# Designing a minibinder for CCR4-NOT transcription complex subunit 10

The target is CCR4-NOT transcription complex subunit 10 from Cylindrotheca closterium, or possibly one domain of it.

Target sequence: MNPHLLVIELNNQAVAFMKQNQFHDAISATSAALKYQREIEIARSVAQCSTSEGEEECACDCIDQYMLECDRVDLPCSALSSEFVYQQGIPIPYNATKTMAQVTPIIIFNSALSHQLLALHQQHHQAGTIKSQHFLTHAKRLYQLAHDANDREENVLFQFAVINNTAVIHKALGNLAASKKCFDFLLSLLMVFIDRGCSTQVKHMHDFLVNVSANAGTAAAA

Starting binder sequence: SMSYEELEQFIKDAIDLIREIFDVFKSGDPEAIREIIAKTKDVLEYLAKVIEDAKKSGADPDLIDHLEFNYDVLVILLEQLQQ

This is the structural model for those sequences.
């Protein structure tokens, strides 16, 4: 059995569960995927007998490529938040087994997103629950880990999604100063992209710009 | 016909306006908002003609794409200013 295929299958099950609003099942699937992925990474580290620069000659797809392919399918967007939340889980193609360097940040992102979406659905049905605040806090920590696990600047859409969703969580938790700092950081990244003149359209550019614009002037608590 | 350097300047001016709009958002000053709305409308009207002329003259397609991208960003920001 190929353990990389098992990790991909579990991650993609989590994405499918999120599309069906089965967020507890999505969380369980990402937890299992992370467990097996960590075991793969530990086994690779112990082996350390790789003399080739397999990762250096990286033919790795950019995470954004996986995010753009998912975007071609119309996914139901929930109006669970007054502000845009990037809500699409990131699938991993089954033919990506040779370039697994990006798998860990993807699984962590999907876990973070599953927690955030669970919290938003609980708040929608059960206003002010303590459980929803715990899920938001956990999602925030997971987004930080996803950000830290991604070491590639070319993953532009991934970075926008992580930072945007983190900023929305801070605002939902009443931490307006931290929310503004995150939206200001998102703006700075958006301006780098705008200034460099990349011809490639970024999915949801409109939505990120709306969020940043709406939150630019509101730091009364800061 | 329009030179490469002229198109680069139009792109730079569009980007500078985008930055100015975000400074206005941060200030929240109603007078500044009214002024930047009027300015952005005038610039968008002018840039539309510049893009059309650049396409007709066969200017560098990468510069045209960059200018069109910034035009689209300005349209989004104008909509946000008017809310």
């Amino acid at each position: 059995m190929n353990p990389h295929l098992l990790v991909i299958e579990l991650n993609n099950q989590a994405v499918a569960f999120m599309k069906q609003n089965q967020f507890h099942d999505a969380i369980s699937a990402t937890s299992a995927a992370l467990k097996y992925q960590r075991e793969i990474e530990i086994a690779r580290s112990v082996a350390q007998c790789s003399t080739s620069e397999g990762e250096e000659e990286c033919a790795c797809d950019c995470i954004d490529q996986y995010m753009l392919e998912c975007d071609r399918v119309d996914l139901p967007c929930s109006a669970l938040s007054s502000e845009f939340v990037y809500q699409q889980g990131i699938p991993i193609p089954y033919n990506a087994t040779k370039t697994m360097a990006q798998v860990t940040p993807i699984i962590i992102f999907n876990s973070a997103l599953s927690h955030q979406l669970l919290a938003l659905h609980q708040q929608h049905h059960q206003a002010g629950t303590i459980k929803s605040q715990h899920f938001l806090t956990h999602a925030k920590r997971l987004y930080q880990l996803a950000h830290d696990a991604n070491d590639r600047e070319e993953n532009v859409l991934f970075q926008f999604a992580v930072i945007n969703n983190t900023a929305v969580i801070h605002k939902a938790l009443g931490n307006l100063a931290a929310s503004k700092k995150c939206f200001d950081f998102l703006l700075s990244l958006l301006m780098v992209f705008i200034d460099r003149g990349c011809s490639t359209q970024v999915k949801h550019m409109h939505d990120f710009l709306v969020n940043v614009s709406a939150n630019a002037g509101t730091a009364a608590a800061a | 016909s329009m030179s490469y350097e002229e198109l680069e300047q139009f792109i730079k001016d569009a980007i500078d306006l985008i930055r100015e709009i975000f400074d206005v958002f941060k200030s929240g000053d109603p007078e500044a908002i009214r002024e930047i709305i009027a300015k952005t409308k005038d610039v968008l009207e002018y840039l539309a003609k510049v893009i059309e002329d650049a396409k007709k003259s066969g200017a560098d397609p990468d510069l045209i794409d960059h200018l069109e991208f910034n035009y689209d960003v300005l349209v989004i920001l104008l909509e946000q200013l008017q809310q």

All structures and binding effects described here are predicted by computer, and none has been measured in a laboratory.

## The aromatic and basic side chains of helix 1

Round 1. What happens when F22L puts leucine in place of phenylalanine in the binder's first helix?

Result: Predicted binding is sharply reduced. The binder's Phe22 rests against Leu187 and Val212 of the target. With leucine there, the binder adopts a different pose, and residue 22 lies against the target's Asp148. Leucine is also hydrophobic, but it is smaller and has no flat face, so it probably cannot span the original patch. The starting design remains the best design so far.

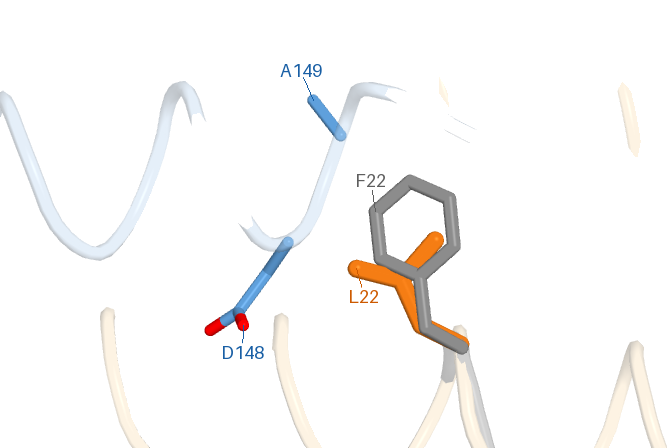
Close-up of F22L near the target's Asp148 and Ala149, with the old binder laid onto the new pose, the old side chain in gray, the new one in orange and target residues in blue. These views use one predicted model apiece and draw its polar contacts as dashes; only those that persist from model to model count as bonds in the text.

Round 2. One turn along the same helix, how does K26V fare?

Result: This swap is expected to hurt badly and is dropped. The binder's Lys26 lies against the target's Ala216, which valine only grazes. Lysine carries its charge on a long hydrocarbon stem that can make nonpolar contacts of its own. Valine may be too short to replace it, and is also less suited to a helix.

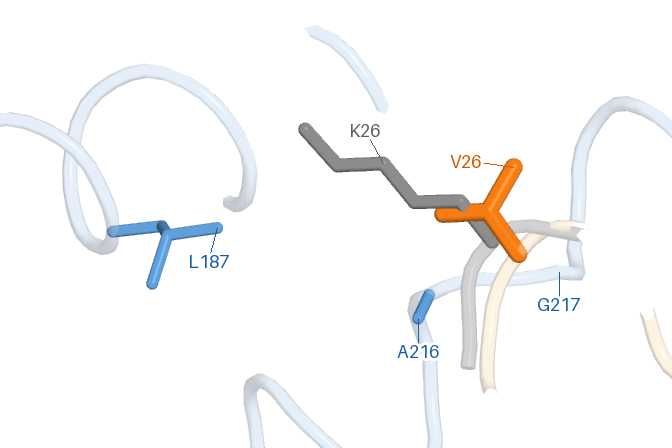
Close-up of K26V with the target's Leu187, Ala216 and Gly217.

## The C-terminal end of helix 3

Round 3. What does I76W, which brings tryptophan into the binder's third helix, do to binding?

Result: Predicted binding falls steeply, so Ile76 stays. The isoleucine sits against the target's His206 and Leu209. With tryptophan, no reliable pose emerges and there are no new contacts to interpret. A plausible inference is that the double ring is too bulky for this spot.

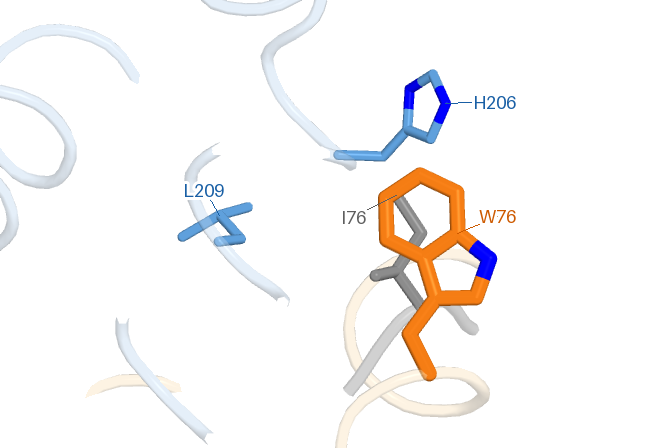
Close-up of I76W with the target's His206 and Leu209.

Round 4. Near the end of that helix, what is the effect of Q80M?

Result: Methionine is expected to hurt a great deal and is not kept. The binder's Gln80 touches the target's Val210 and Ser213. Methionine has a similar length but lacks the polar amide, and the binder's placement becomes uncertain. The contacts do not reveal why.

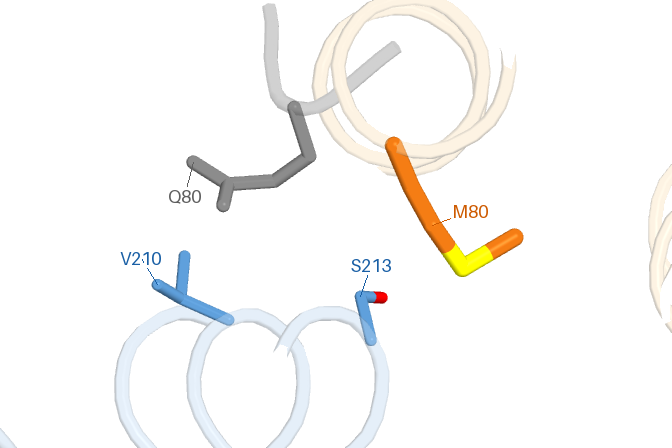
Close-up of Q80M with the target's Val210 and Ser213.

Round 5. How does Q80L, a branched side chain at the same position, compare with the starting design?

Result: Predicted binding is essentially unchanged, and Gln80 is retained. Leucine keeps the contact with the target's Val210 and gives up the one with Ser213. The amide therefore seems dispensable, and its loss alone cannot explain the methionine result. Side-chain shape or flexibility may matter more here than polarity.

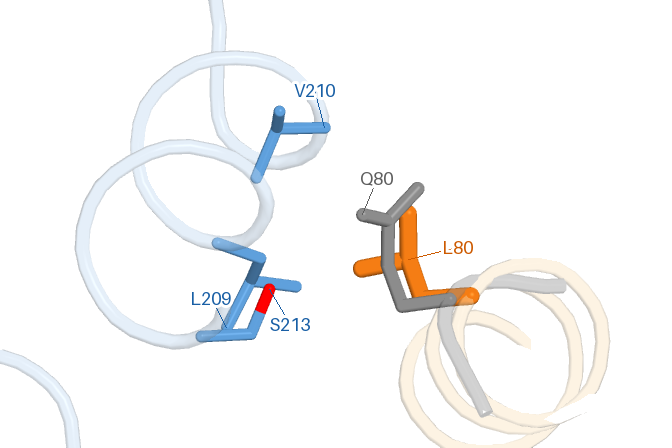
Close-up of Q80L with the target's Leu209, Val210 and Ser213.

## Ring-shaped side chains on both helices

Round 6. What follows when F22M places a flexible, sulfur-containing side chain in helix 1?

Result: A large drop in binding is predicted, and the swap is discarded. The pose shifts, and where the binder's Phe22 met the target's Leu187 and Val212, methionine finds no lasting contact. Together with round 1, this suggests that the position needs the breadth and rigidity of a ring as well as hydrophobicity.

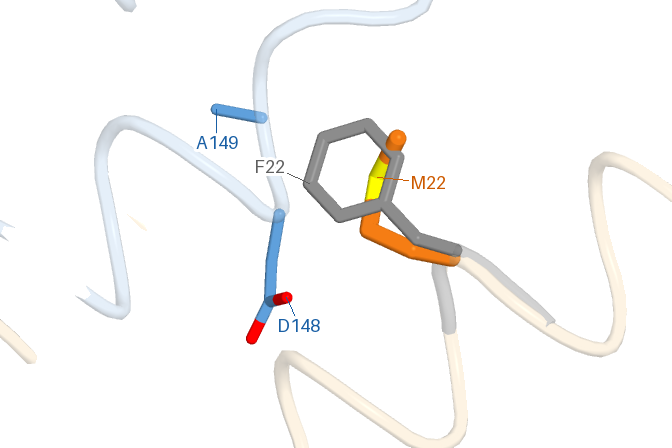
Close-up of F22M near the target's Asp148 and Ala149, with the old binder laid onto the new pose.

Round 7. In helix 3, how does H66Q, an exchange of one polar residue for another, turn out?

Result: Predicted binding is greatly reduced, so His66 stays. The binder's histidine hydrogen-bonds to the target's backbone at Ile194 and Gly197, and also leans on Gly197, a loop residue. Glutamine still touches Gly197 but makes neither hydrogen bond. Such bonds depend on distance and angle, and the rigid histidine ring probably presents its nitrogens in a way that glutamine does not reproduce.

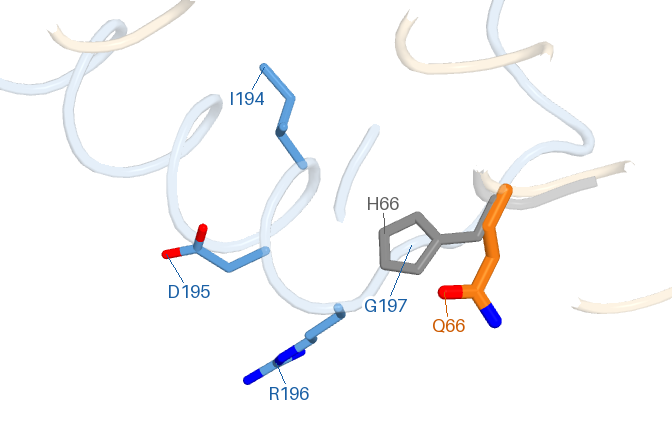
Close-up of H66Q with the target's Ile194, Asp195, Arg196 and Gly197.

Round 8. What does I76Y, with a single aromatic ring, do in helix 3?

Result: Tyrosine is expected to hurt severely, and the starting design is still the best design so far. Like isoleucine, it touches the target's His206, but it loses Leu209. Other contacts rearrange: the binder's Phe22 picks up Leu209, while its Phe69 trades the target's Phe193 for Val202. Both aromatic swaps at position 76 fare poorly, which points to a space suited to a compact aliphatic side chain.

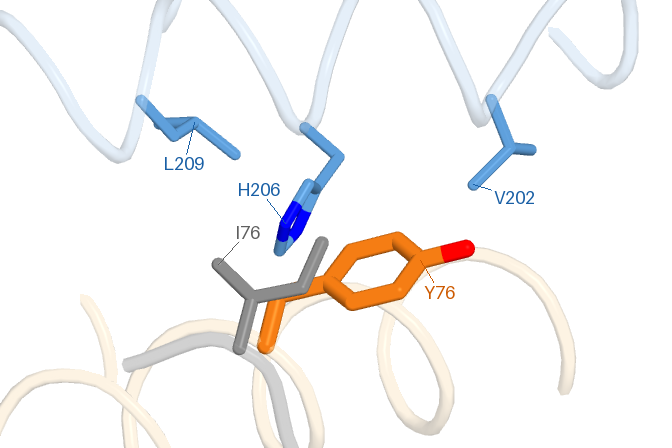
Close-up of I76Y with the target's Val202, His206 and Leu209.

## The binder's N-terminus

Round 9. What comes of Y4E, which exchanges tyrosine for glutamate near the start of helix 1?

Result: Predicted binding is improved, and the Y4E variant becomes the best design so far. Neither side chain makes a consistent contact with the target, although the binder's Phe69 and Asp72 now both touch the target's Val202. The effect appears to be indirect, and the contacts do not explain it. One possibility is that glutamate steadies the binder, since a negative charge is generally favorable at the start of a helix.

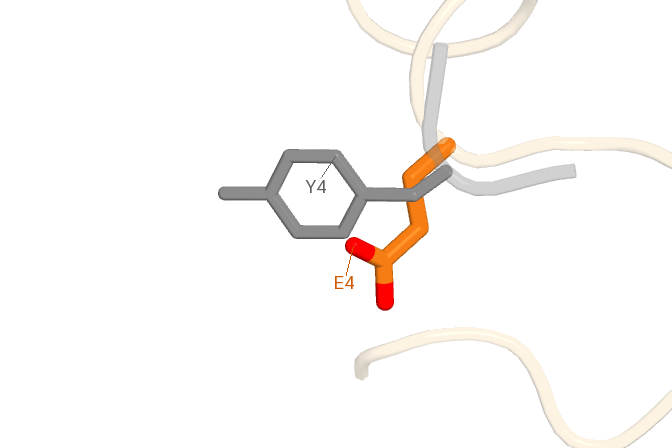
Close-up of Y4E, with no target residue near enough to be drawn.

## Helix 1 and the middle of helix 3

Round 10. With Glu4 in place, what does the extra hydroxyl of F69Y do in helix 3?

Result: Predicted binding is reduced, and the swap is set aside. In the best design so far, the binder's Phe69 contacts the target's Ile194, Val202 and Met205. Tyrosine keeps Ile194 and Met205 but exchanges Val202 for Phe193, and the binder's Asp72 also loses Val202. The longer ring system may fit less comfortably, with its hydroxyl finding no hydrogen bond to the target in return.

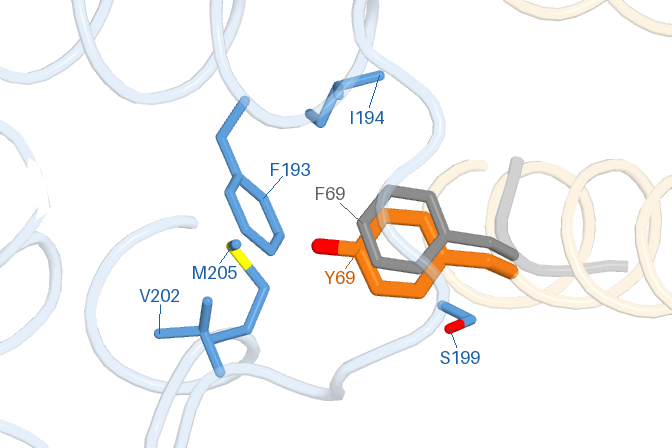
Close-up of F69Y with the target's Phe193, Ile194, Ser199, Val202 and Met205.

Round 11. What happens when F25G removes a side chain from helix 1?

Result: The swap is expected to hurt substantially and is not carried forward. The binder's Phe25 lies over the target's Ser213, whereas glycine merely brushes Gly217. The binder's Phe69 and Asp72 also lose touch with the target's Val202. Glycine takes away a broad contact surface and tends to loosen helices, and either effect could be responsible.

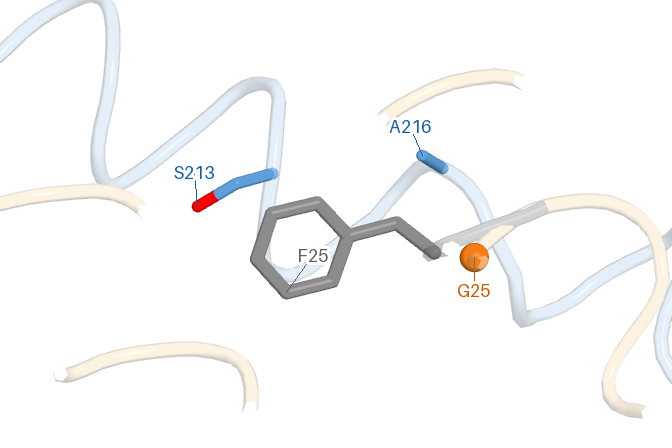
Close-up of F25G with the target's Ser213 and Ala216.

Round 12. How does F22M behave in the design that carries Glu4?

Result: Predicted binding is reduced relative to the best design so far, so Phe22 stays. Here the phenylalanine reaches the target's Leu187, Val212 and Ser213, while methionine retains only Leu187. The binder's Asp72 again loses the target's Val202. The penalty is milder than in round 6, but it supports the same inference: a slender chain covers this patch less well than a ring.

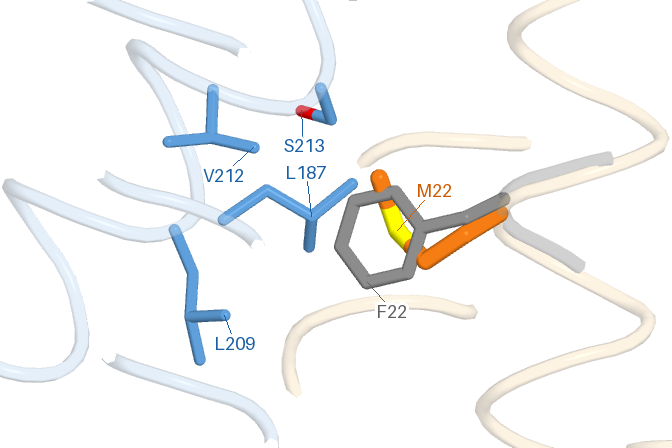
Close-up of F22M with the target's Leu187, Leu209, Val212 and Ser213.

Round 13. What is the effect of F69N, which puts a small polar residue in the middle of helix 3?

Result: Asparagine is expected to help, and Y4E+F69N becomes the best design so far. The binder's residue 69 gives up the target's Ile194, Val202 and Met205. It now hydrogen-bonds to the backbone of Gly197 and rests against Thr200, while the binder's Val73 gains contact with the target's Ile194.

Loops often leave backbone groups free to pair, and asparagine's short amide seems well placed to use one here, which the tyrosine of round 10 does not do. The binder's Asp72 loses Val202 in this round too, so that loss alone is unlikely to explain the earlier setbacks.

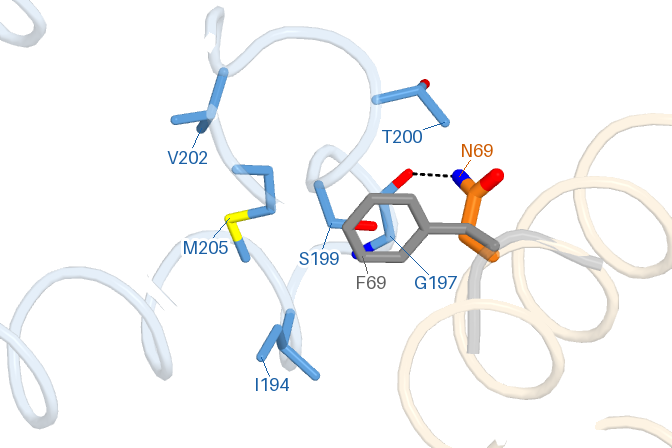
Close-up of F69N with the target's Ile194, Gly197, Ser199, Thr200, Val202 and Met205.

Round 14. In helix 1, does I18L, which only moves a branch point, make a difference?

Result: It lowers predicted binding, and Ile18 is retained. The binder's isoleucine sits against the target's Met191, whereas leucine loses that contact and only skims Ile194. On the other helix, the binder's Asn69 loses the target's Thr200. The two isomers are the same size, so shape is the likely cause.

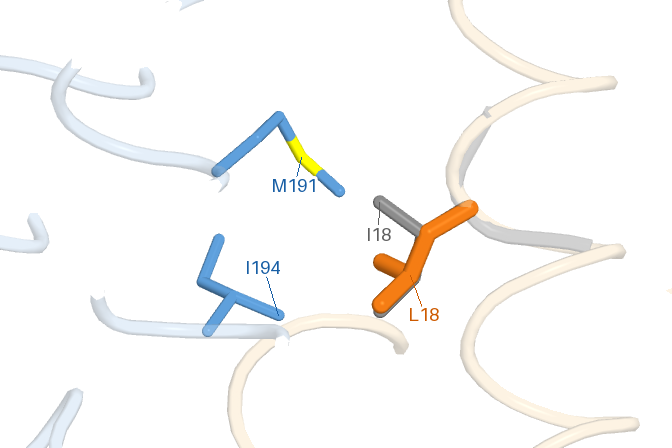
Close-up of I18L with the target's Met191 and Ile194.

## The rim beside helix 3

Round 15. What does E79D, which shortens an acidic side chain, do?

Result: Predicted binding stays about the same, and the swap is not adopted. The binder's Glu79 has only a glancing contact with the target's His206, and aspartate has no persistent one. That marginal contact apparently contributes little.

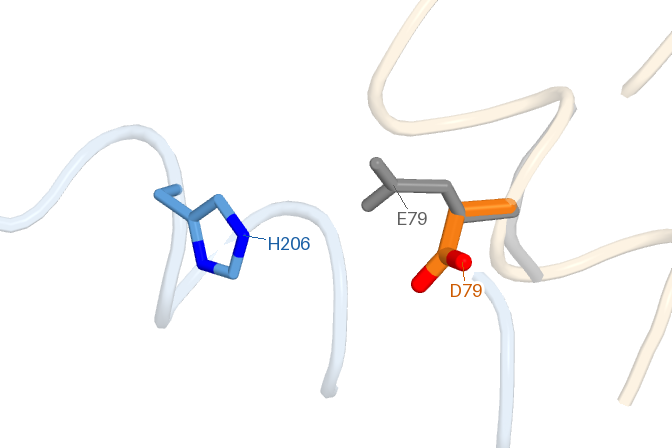
Close-up of E79D with the target's His206.

## What this target wants from a binder

The best design overall is Y4E+F69N. Its predicted binding is much improved over the starting design, and its interface is modelled with confidence.

Final binder sequence: SMSEEELEQFIKDAIDLIREIFDVFKSGDPEAIREIIAKTKDVLEYLAKVIEDAKKSGADPDLIDHLENNYDVLVILLEQLQQ

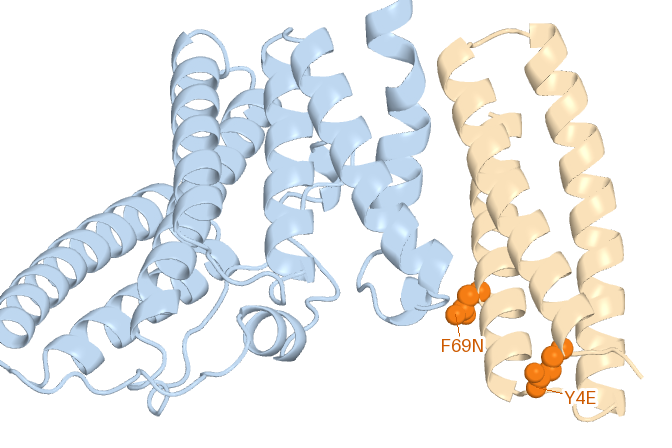
The whole final complex, with the target in pale blue, the binder in pale orange and the side chains changed by Y4E+F69N as orange spheres.

The predictions favor a binder that lays two helices across a largely helical target surface. On helix 1, they favor isoleucine at 18 against the target's Met191, and phenylalanine at 22 across Leu187, Val212 and Ser213. They also favor a substantial side chain such as Phe25 over the target's Ser213, and a long one such as Lys26 against Ala216. The binder's Ile15 touches the target's Asp195, and its Arg19 lies along Met191 and forms a salt bridge with Asp195, though neither binder position is tested.

On helix 3, the predictions favor polar side chains that reach the target's backbone: His66 for Ile194 and Gly197, and Asn69 for Gly197. Compact hydrophobic residues follow, with the untested Val73 against the target's Ile194 and Leu209, and Ile76 against His206 and Leu209. Position 80, beside the target's Val210, accepts glutamine or leucine, and position 79 accepts either acidic residue. Away from the interface, glutamate is favored over tyrosine at position 4.

The predictions argue against aromatic rings at 76, leucine or methionine at 22, and stripping back the side chains at 25 and 26. Leucine at 18, glutamine at 66, tyrosine at 69 and methionine at 80 are also expected to hurt, a reminder that similar chemistry does not guarantee a similar fit.